The target was a phosphohydrolase from Hyphomicrobiales.

Target sequence: MVAASAELARIEGVSGPDLLELLTAAWFHDLGYVETRDGHEAVSARLAGDVLPGFGYAPDAVARIQRLILATRMPHAPADLGAMILVDADLDTLGRADYPEWQDRLRAELAAFGQEYAPRDWYRRQHEFLSGHRYFTAAQRTRRAQGLARNRRALALLLAQPDLG

Starting nanobody, numbered sequentially along the chain: QVQLVESGGGLVQAGASLRLSCAASGSKALRRSYVMGWYRQAPGKQRELVAAIFFLVGFTNYADSVKGRFTISRDRAKNMVYLQMNSLKPEDTAVYYCNFERRVMQYVLQSWGQGTQVTVSS

Structure prediction before any mutation:
Amino acid sequence: MVAASAELARIEGVSGPDLLELLTAAWFHDLGYVETRDGHEAVSARLAGDVLPGFGYAPDAVARIQRLILATRMPHAPADLGAMILVDADLDTLGRADYPEWQDRLRAELAAFGQEYAPRDWYRRQHEFLSGHRYFTAAQRTRRAQGLARNRRALALLLAQPDLG
Amino acid sequence: QVQLVESGGGLVQAGASLRLSCAASGSKALRRSYVMGWYRQAPGKQRELVAAIFFLVGFTNYADSVKGRFTISRDRAKNMVYLQMNSLKPEDTAVYYCNFERRVMQYVLQSWGQGTQVTVSS
Repeated sequence: MVAASAELARIEGVSGPDLLELLTAAWFHDLGYVETRDGHEAVSARLAGDVLPGFGYAPDAVARIQRLILATRMPHAPADLGAMILVDADLDTLGRADYPEWQDRLRAELAAFGQEYAPRDWYRRQHEFLSGHRYFTAAQRTRRAQGLARNRRALALLLAQPDLG
Repeated sequence: QVQLVESGGGLVQAGASLRLSCAASGSKALRRSYVMGWYRQAPGKQRELVAAIFFLVGFTNYADSVKGRFTISRDRAKNMVYLQMNSLKPEDTAVYYCNFERRVMQYVLQSWGQGTQVTVSS
């Protein structure tokens, strides 16, 4: 997420303190975990609030970073460019050329942890997730929208196979 | 998958201390970024978070009910997580479970230990 956020910020012209706050939000977002009904984004935002004052961030900068982290919660409704960049970066993988291999590796890792999905159930879940997503920034639409459409079509073709389990 | 083995539970009196240990092994996932933690479950209640540690960077998170009394720590070389429990109260009585968690987008990879009983008598 951090690397994708940096690239989108470069293309969209985000620099200086705004860039620092954006990349800080991206970094704390990647630390989150799902433990409570609040979800990992709320946990990451709270961790940012606990840690960042010790690094000299002013209260208003901390609040902006926390708002950016929380903007990644579903359903997505980002209100500004920074939030749009983070949401697009969070889902960068869906539009990448290596997505087919990546999602197969994810399914295998989930199976190794006892979370097994039959192939049809797995590809249907992936197809639904990609179908419900649109990129918010012009930069990300240029970079990833065609890749997203290709990945979605490939999943639809797999699901059309009658012997898919 | 990650195997988790807890130890250090027991019966103690209120005000005493215990130290729980959890050893993690058996998966390439231990070479990635992940969270380890301790959850507890009293009879008839839902499992609740006690403490968590981001294993590589060392950031910690605590339930409000244990802040100031419990300390989570890790030994990266040994893939160990510890819970130092001080000033124990009867309400701390529960089965304590070690947890491994790694998030990949909307998916959560979790492993659980078998649990260790902690009993605090009044």

All structures and binding effects described here came from computation, not from experiment.

## Candidate 1

Phe54His changed a CDR2 residue that lay against target Leu31, Tyr33 and Leu47, and Arg103Pro removed a CDR3 hydrogen bond to target His40. The pair ranked better than the start and became the incumbent. His54 met target Leu31 and Val34, while Pro103 rested on target Tyr33. Proline may have stiffened CDR3 while offering the ring a nonpolar surface, though neither change was tested alone.

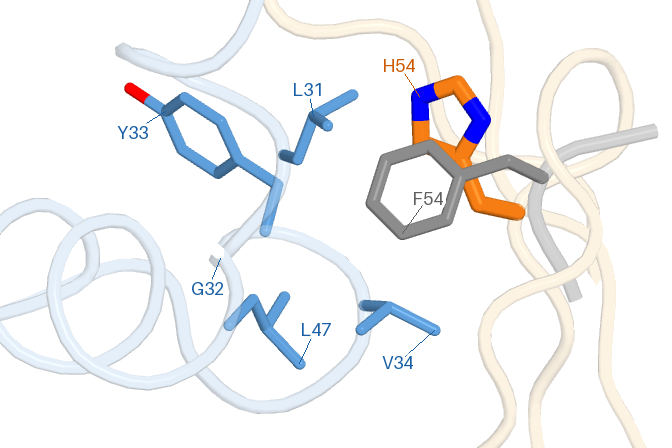
Phe54His, old side chain gray and new orange, beside target Leu31, Tyr33, Val34 and Leu47 in blue. Dashes in these pictures mark polar contacts in a single prediction; the discussion ignores those that don't recur across predictions.

## Candidate 2

Phe59Leu altered a CDR2 ring that covered target Phe28, Leu31, Leu47 and Val51; Ser111Lys altered a CDR3 neighbor of target Phe113. Predicted binding was weaker, so the incumbent stayed. Lys111 kept its partner, but Leu59 reached only Leu31, suggesting that leucine was too small for this hydrophobic patch.

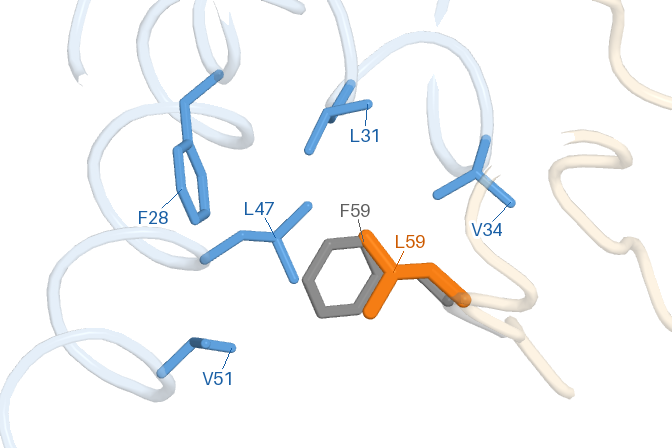
Phe59Leu with target Phe28, Leu31, Leu47 and Val51.

## Candidate 3

Thr60Val, in CDR2, came with Phe100Asp and Val108His in CDR3. Thr60 had grazed target Val34, Phe100 had leaned on target Phe113, and Val108 had touched target Arg37 while its backbone bonded to target Gln115. This candidate ranked far worse, and no reliable pose emerged. Replacing an aromatic contact with a carboxylate was one plausible cost.

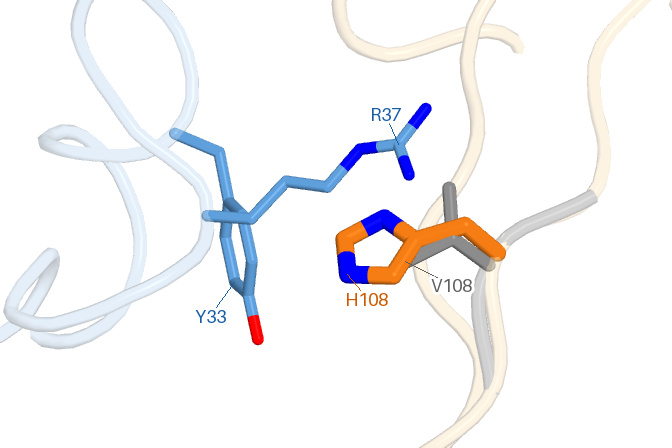
Val108His with target Tyr33 and Arg37.

## Candidate 4

Val57Ala shortened a CDR2 contact with target Trp27 and Leu31. In CDR3, Gln106Tyr changed a neighbor of target Phe129, and Tyr107Lys replaced a ring that sat among target Leu106, Leu110, Tyr117 and Trp122, hydrogen-bonded to Gln126. Predicted affinity was much lower. The complex could not be modelled with confidence, but a charge in that largely nonpolar pocket was a likely liability.

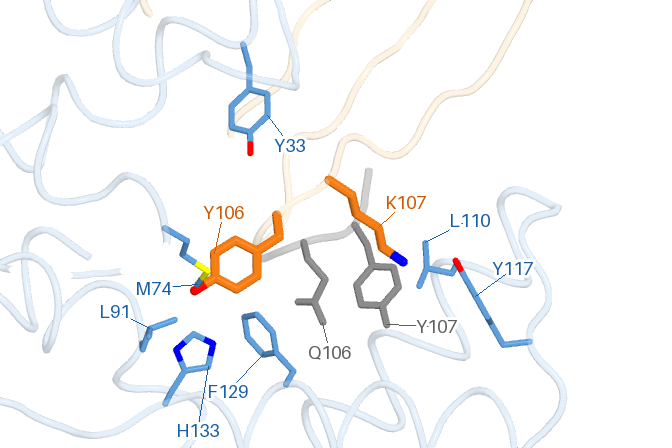
Gln106Tyr and Tyr107Lys laid onto the earlier design's pose, with target Leu91, Leu110, Tyr117 and Phe129.

## Candidate 5

Pro103Ala, Gln106Ile and Val108Thr changed CDR3 residues that had touched target Tyr33, Phe129 and Arg37, respectively. The set was computed to be strongly unfavorable. With no trustworthy pose, the cause stayed open; losing proline's constraint or adding a β-branched residue at 106 might have reshaped the loop.

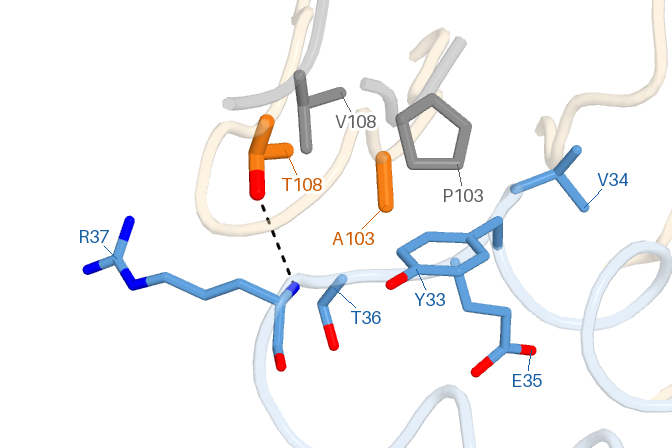
Val108Thr and Pro103Ala with target Tyr33, Val34 and Arg37.

## Candidate 6

Phe59Tyr added a hydroxyl to the ring on the target's Leu31 and Leu47 patch, and Tyr107Arg replaced the ring beside target Trp122. The result ranked far below the incumbent, again without a dependable pose. As with lysine, a cation at 107 probably suited the pocket poorly, although the hydroxyl at 59 could have contributed.

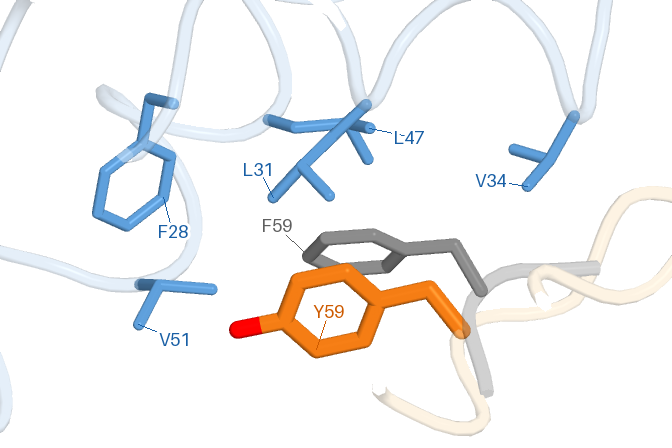
Phe59Tyr with target Phe28, Leu31, Leu47 and Val51.

## Candidate 7

Val35Ile in CDR1 joined Ala52Arg and Leu56Arg in CDR2. Val35 had rested on target Val34, Ala52 had only brushed it, and Leu56 had no consistent partner. Predicted binding was stronger, and all three changes were carried forward. Ile35 reached both target Tyr33 and Val34, and Arg52 hydrogen-bonded to their backbone, whereas Arg56 merely skimmed target Trp27 and Leu31. The longer side chains at 35 and 52 likely gripped this helical stretch more fully.

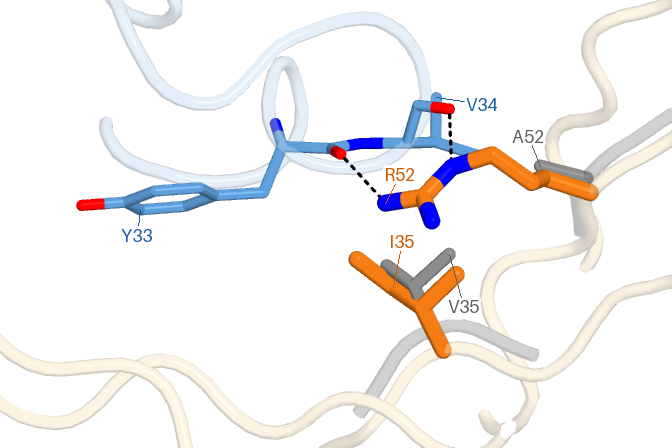
Val35Ile and Ala52Arg with target Tyr33 and Val34.

## Candidate 8

Ile35Glu replaced the contact with target Tyr33 and Val34, while Ser111Ala trimmed a neighbor of target Phe113. The candidate ranked much worse. Ala111 kept its contact, but Glu35 hardly reached Tyr33 and the pose moved, costing His54 its packing and Arg52 its bond to Tyr33. A carboxylate was probably a poor match for these nonpolar side chains.

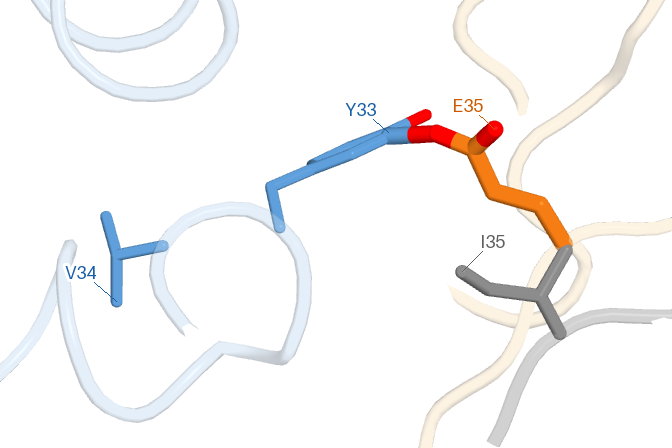
Ile35Glu with target Tyr33 and Val34.

## Candidate 9

Ile53Val, Val57Leu and Asn61Asp all fell in CDR2. Ile53 had grazed target Val34, Val57 had lain on target Trp27 and Leu31, and Asn61 had touched target Glu35. Predicted affinity fell sharply. The binder shifted, none of the new residues held a stable contact, and Arg52 lost its backbone bonds. Repulsion between Asp61 and target Glu35 may have helped displace the loop.

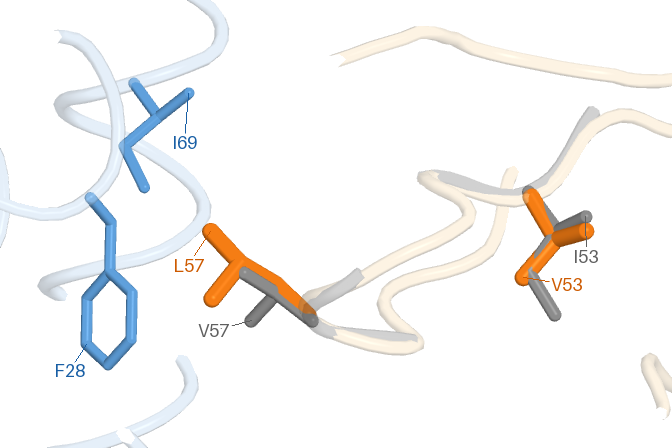
Val57Leu and Ile53Val, with the old binder laid onto the new pose, and target Phe28 and Ile69.

## Candidate 10

His54Pro, Val57Thr and Phe59Tyr changed CDR2 residues that all touched target Leu31 and between them covered Trp27, Val34, Leu47 and Val51. Together they were computed to be highly unfavorable. All three now met target Glu35, with Thr57 hydrogen-bonding to it and Tyr59 to target Arg46 and Asp50. Those bonds apparently could not repay the lost nonpolar packing and the loss of Arg52's hold on the target backbone.

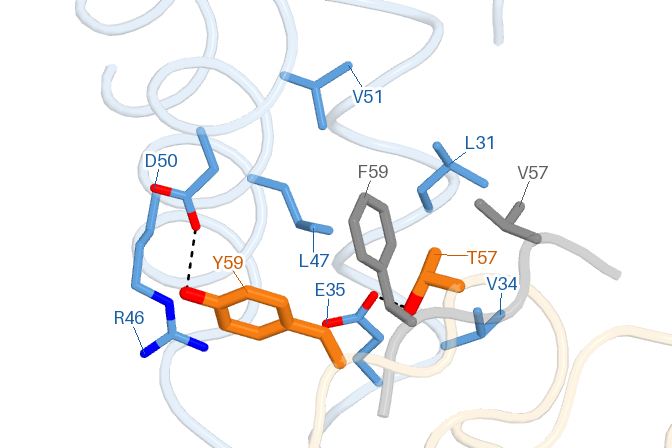
Phe59Tyr and Val57Thr with target Leu31, Glu35, Arg46, Leu47 and Asp50.

## Candidate 11

Ser33Arg lengthened a CDR1 residue with no regular target contact. In CDR3, Val108Thr changed the neighbor of target Arg37, and Gln110Ser shortened a residue whose backbone bonded to target Gln115. This candidate ranked better and replaced the incumbent. Arg33 formed a salt bridge with target Asp30 and a hydrogen bond to the backbone of target Trp27. Thr108 hydrogen-bonded to Arg37, and the backbone bonds to Gln115 survived. These additions seemingly outweighed a lost salt bridge between binder Glu101 and Arg37. Val108Thr had also been in candidate 5, so its company evidently mattered.

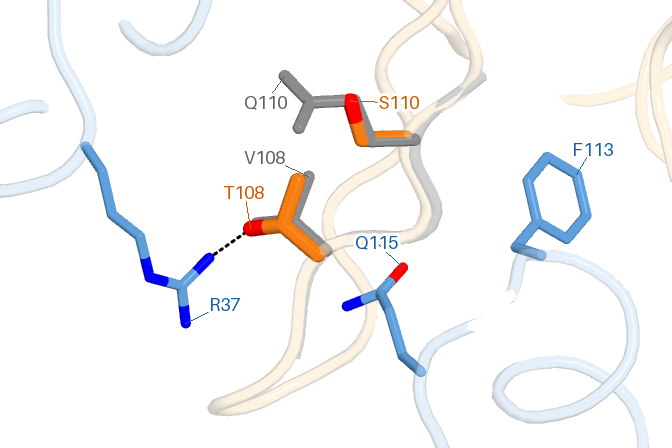
Val108Thr and Gln110Ser with target Arg37, Phe113 and Gln115.

## Candidate 12

Arg33Trp replaced the partner of target Asp30. Arg102Leu changed a CDR3 residue that just reached target Glu109, and Leu109Trp enlarged one nestled against target Glu109, Leu110 and Phe113. Predicted binding was far weaker. Trp33 only brushed target Asp30 and Leu31, Leu102 met Phe113, and Trp109 spread toward target Leu106 and Gln115. Losing the salt bridge likely hurt, and the bulky indole may have disrupted binder Ser110's backbone bond to Gln115, which disappeared.

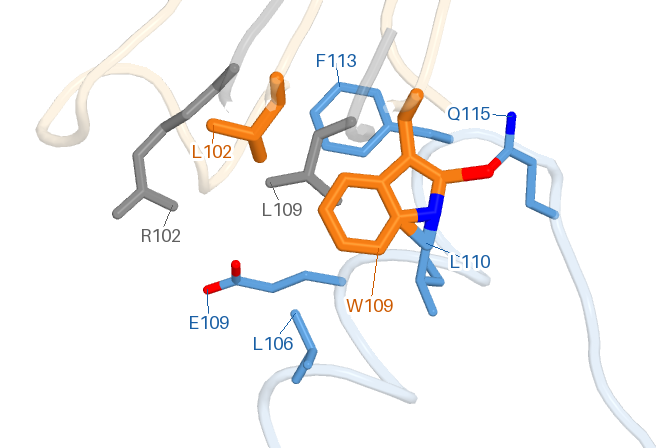
Leu109Trp and Arg102Leu with target Leu106, Glu109, Leu110, Phe113 and Gln115.

## Candidate 13

Arg33Phe, Phe59Met and Leu109Ile changed, in turn, the partner of target Asp30, the ring on target Leu31, Leu47 and Val51, and the neighbor of target Leu110 and Phe113. The combination ranked far worse. Ile109 kept the same partners, but Phe33 lay on target Asp30 and Tyr33 without polar bonds, and Met59 retained only Leu47. These losses probably outweighed the salt bridges gained by binder Glu101 and Arg102.

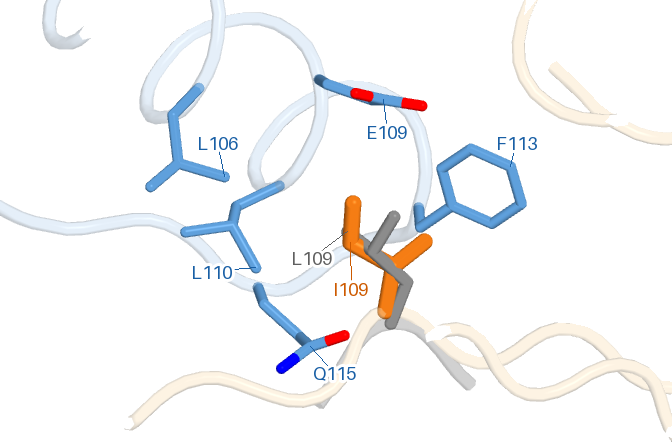
Leu109Ile with target Glu109, Leu110 and Phe113.

## Candidate 14

His54Ser and Val57Asn changed CDR2 residues that shared target Leu31, while Val104Ile enlarged a CDR3 contact with target Trp102 and Leu106. Much lower affinity was predicted. Ile104 kept its partners, but Ser54 scarcely reached target Val34 and Asn57 held only target Trp27, whose backbone bond with binder Arg33 was lost. Small polar side chains seemed unable to cover Leu31.

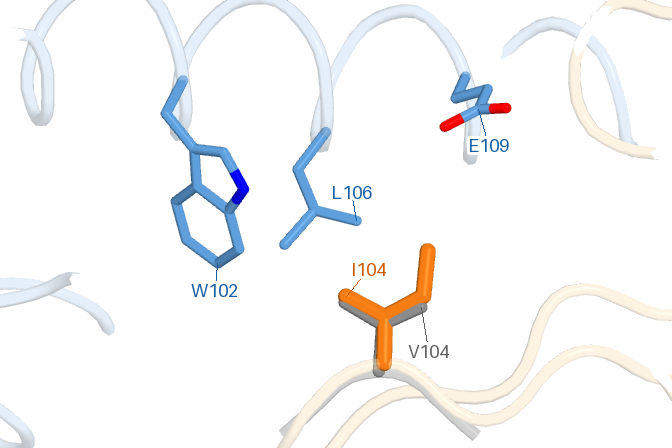
Val104Ile with target Trp102, Leu106 and Glu109.

## Candidate 15

Arg33Gly removed the side chain paired with target Asp30, and Pro103Glu changed the residue on target Tyr33. Met105Phe replaced a CDR3 side chain among target Leu94, Trp102 and Phe129, whose backbone bonded to target Arg37. The changes were computed to be very unfavorable. Glu103 paired with Arg37 and Phe105 extended to target Leu91 and Thr93, but Gly33 had no lasting contact, and the backbone bonds from binder positions 105 and 110 vanished. Losing both Arg33 and the loop's backbone anchoring plausibly explained the drop.

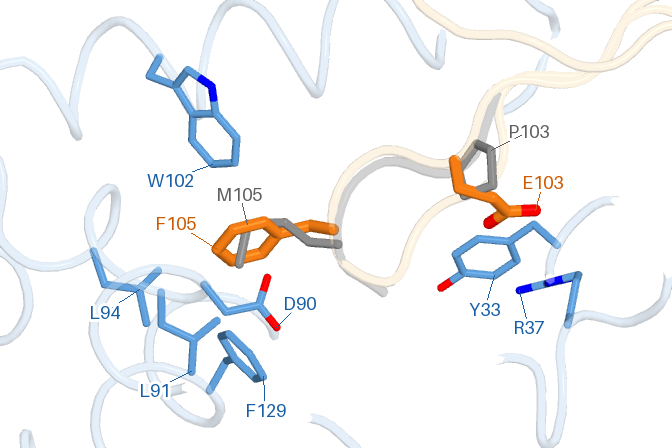
Met105Phe and Pro103Glu with target Tyr33, Arg37, Leu91, Leu94, Trp102 and Phe129.

## Candidate 16

Ile53Leu changed a marginal neighbor of target Val34, Val104Ile the contact with target Trp102 and Leu106, and Leu109Tyr the contact with target Glu109, Leu110 and Phe113. This one ranked far worse than the incumbent. All kept their partners, and Tyr109 added a hydrogen bond to Glu109, but binder Ser110 lost its backbone bond to target Gln115. As with tryptophan, a ring at 109 may have crowded the loop, though the contacts hardly explained so large a fall.

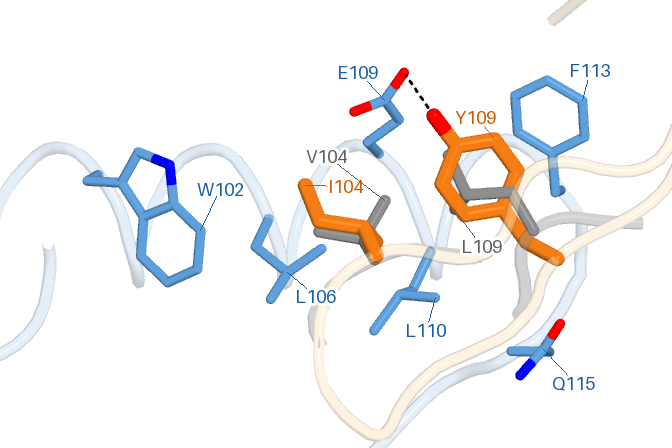
Leu109Tyr and Val104Ile with target Trp102, Leu106, Glu109, Leu110, Phe113 and Gln115.

## The final design

Candidate 11 was the best overall and ranked far better than the start, with a confidently predicted interface. It carried Ser33Arg, Val35Ile, Ala52Arg, Phe54His, Leu56Arg, Arg103Pro, Val108Thr and Gln110Ser.

Final sequence: QVQLVESGGGLVQAGASLRLSCAASGSKALRRRYIMGWYRQAPGKQRELVARIHFRVGFTNYADSVKGRFTISRDRAKNMVYLQMNSLKPEDTAVYYCNFERPVMQYTLSSWGQGTQVTVSS

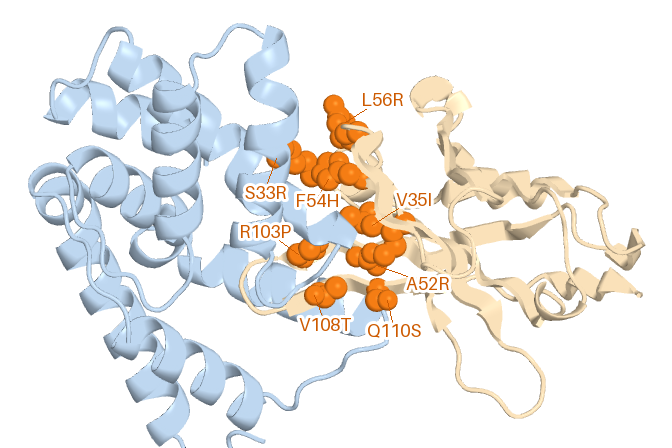
The whole final complex, target pale blue and binder pale orange, with side chains that differ from the start as orange spheres.

## What the predictions favored

No change was tested alone, so each preference was an inference. Along the target's Trp27 to Val34 stretch, the predictions favored long hydrogen-bond donors: binder Arg33 for Asp30 and Arg52 for the backbone. Around these, binder Ile35 and Pro103 packed on target Tyr33, His54 and Val57 covered target Leu31, and Phe59 spanned target Leu31, Leu47 and Val51.

In CDR3, the favored pattern placed nonpolar Val104 and Met105 against target Trp102, aromatic Tyr107 in the pocket by target Trp122, and Phe100 and a medium-sized Leu109 against target Phe113. Thr108 offered a small polar partner to target Arg37, while the loop's backbone bonded to Arg37 and Gln115.

The predictions argued against acids at binder positions 35, 61 and 100, cations at 107, rings at 109, smaller or more polar residues at 57 and 59, and giving up Arg33. New salt bridges or hydrogen bonds did not rescue candidates that lost this packing or the backbone bonds.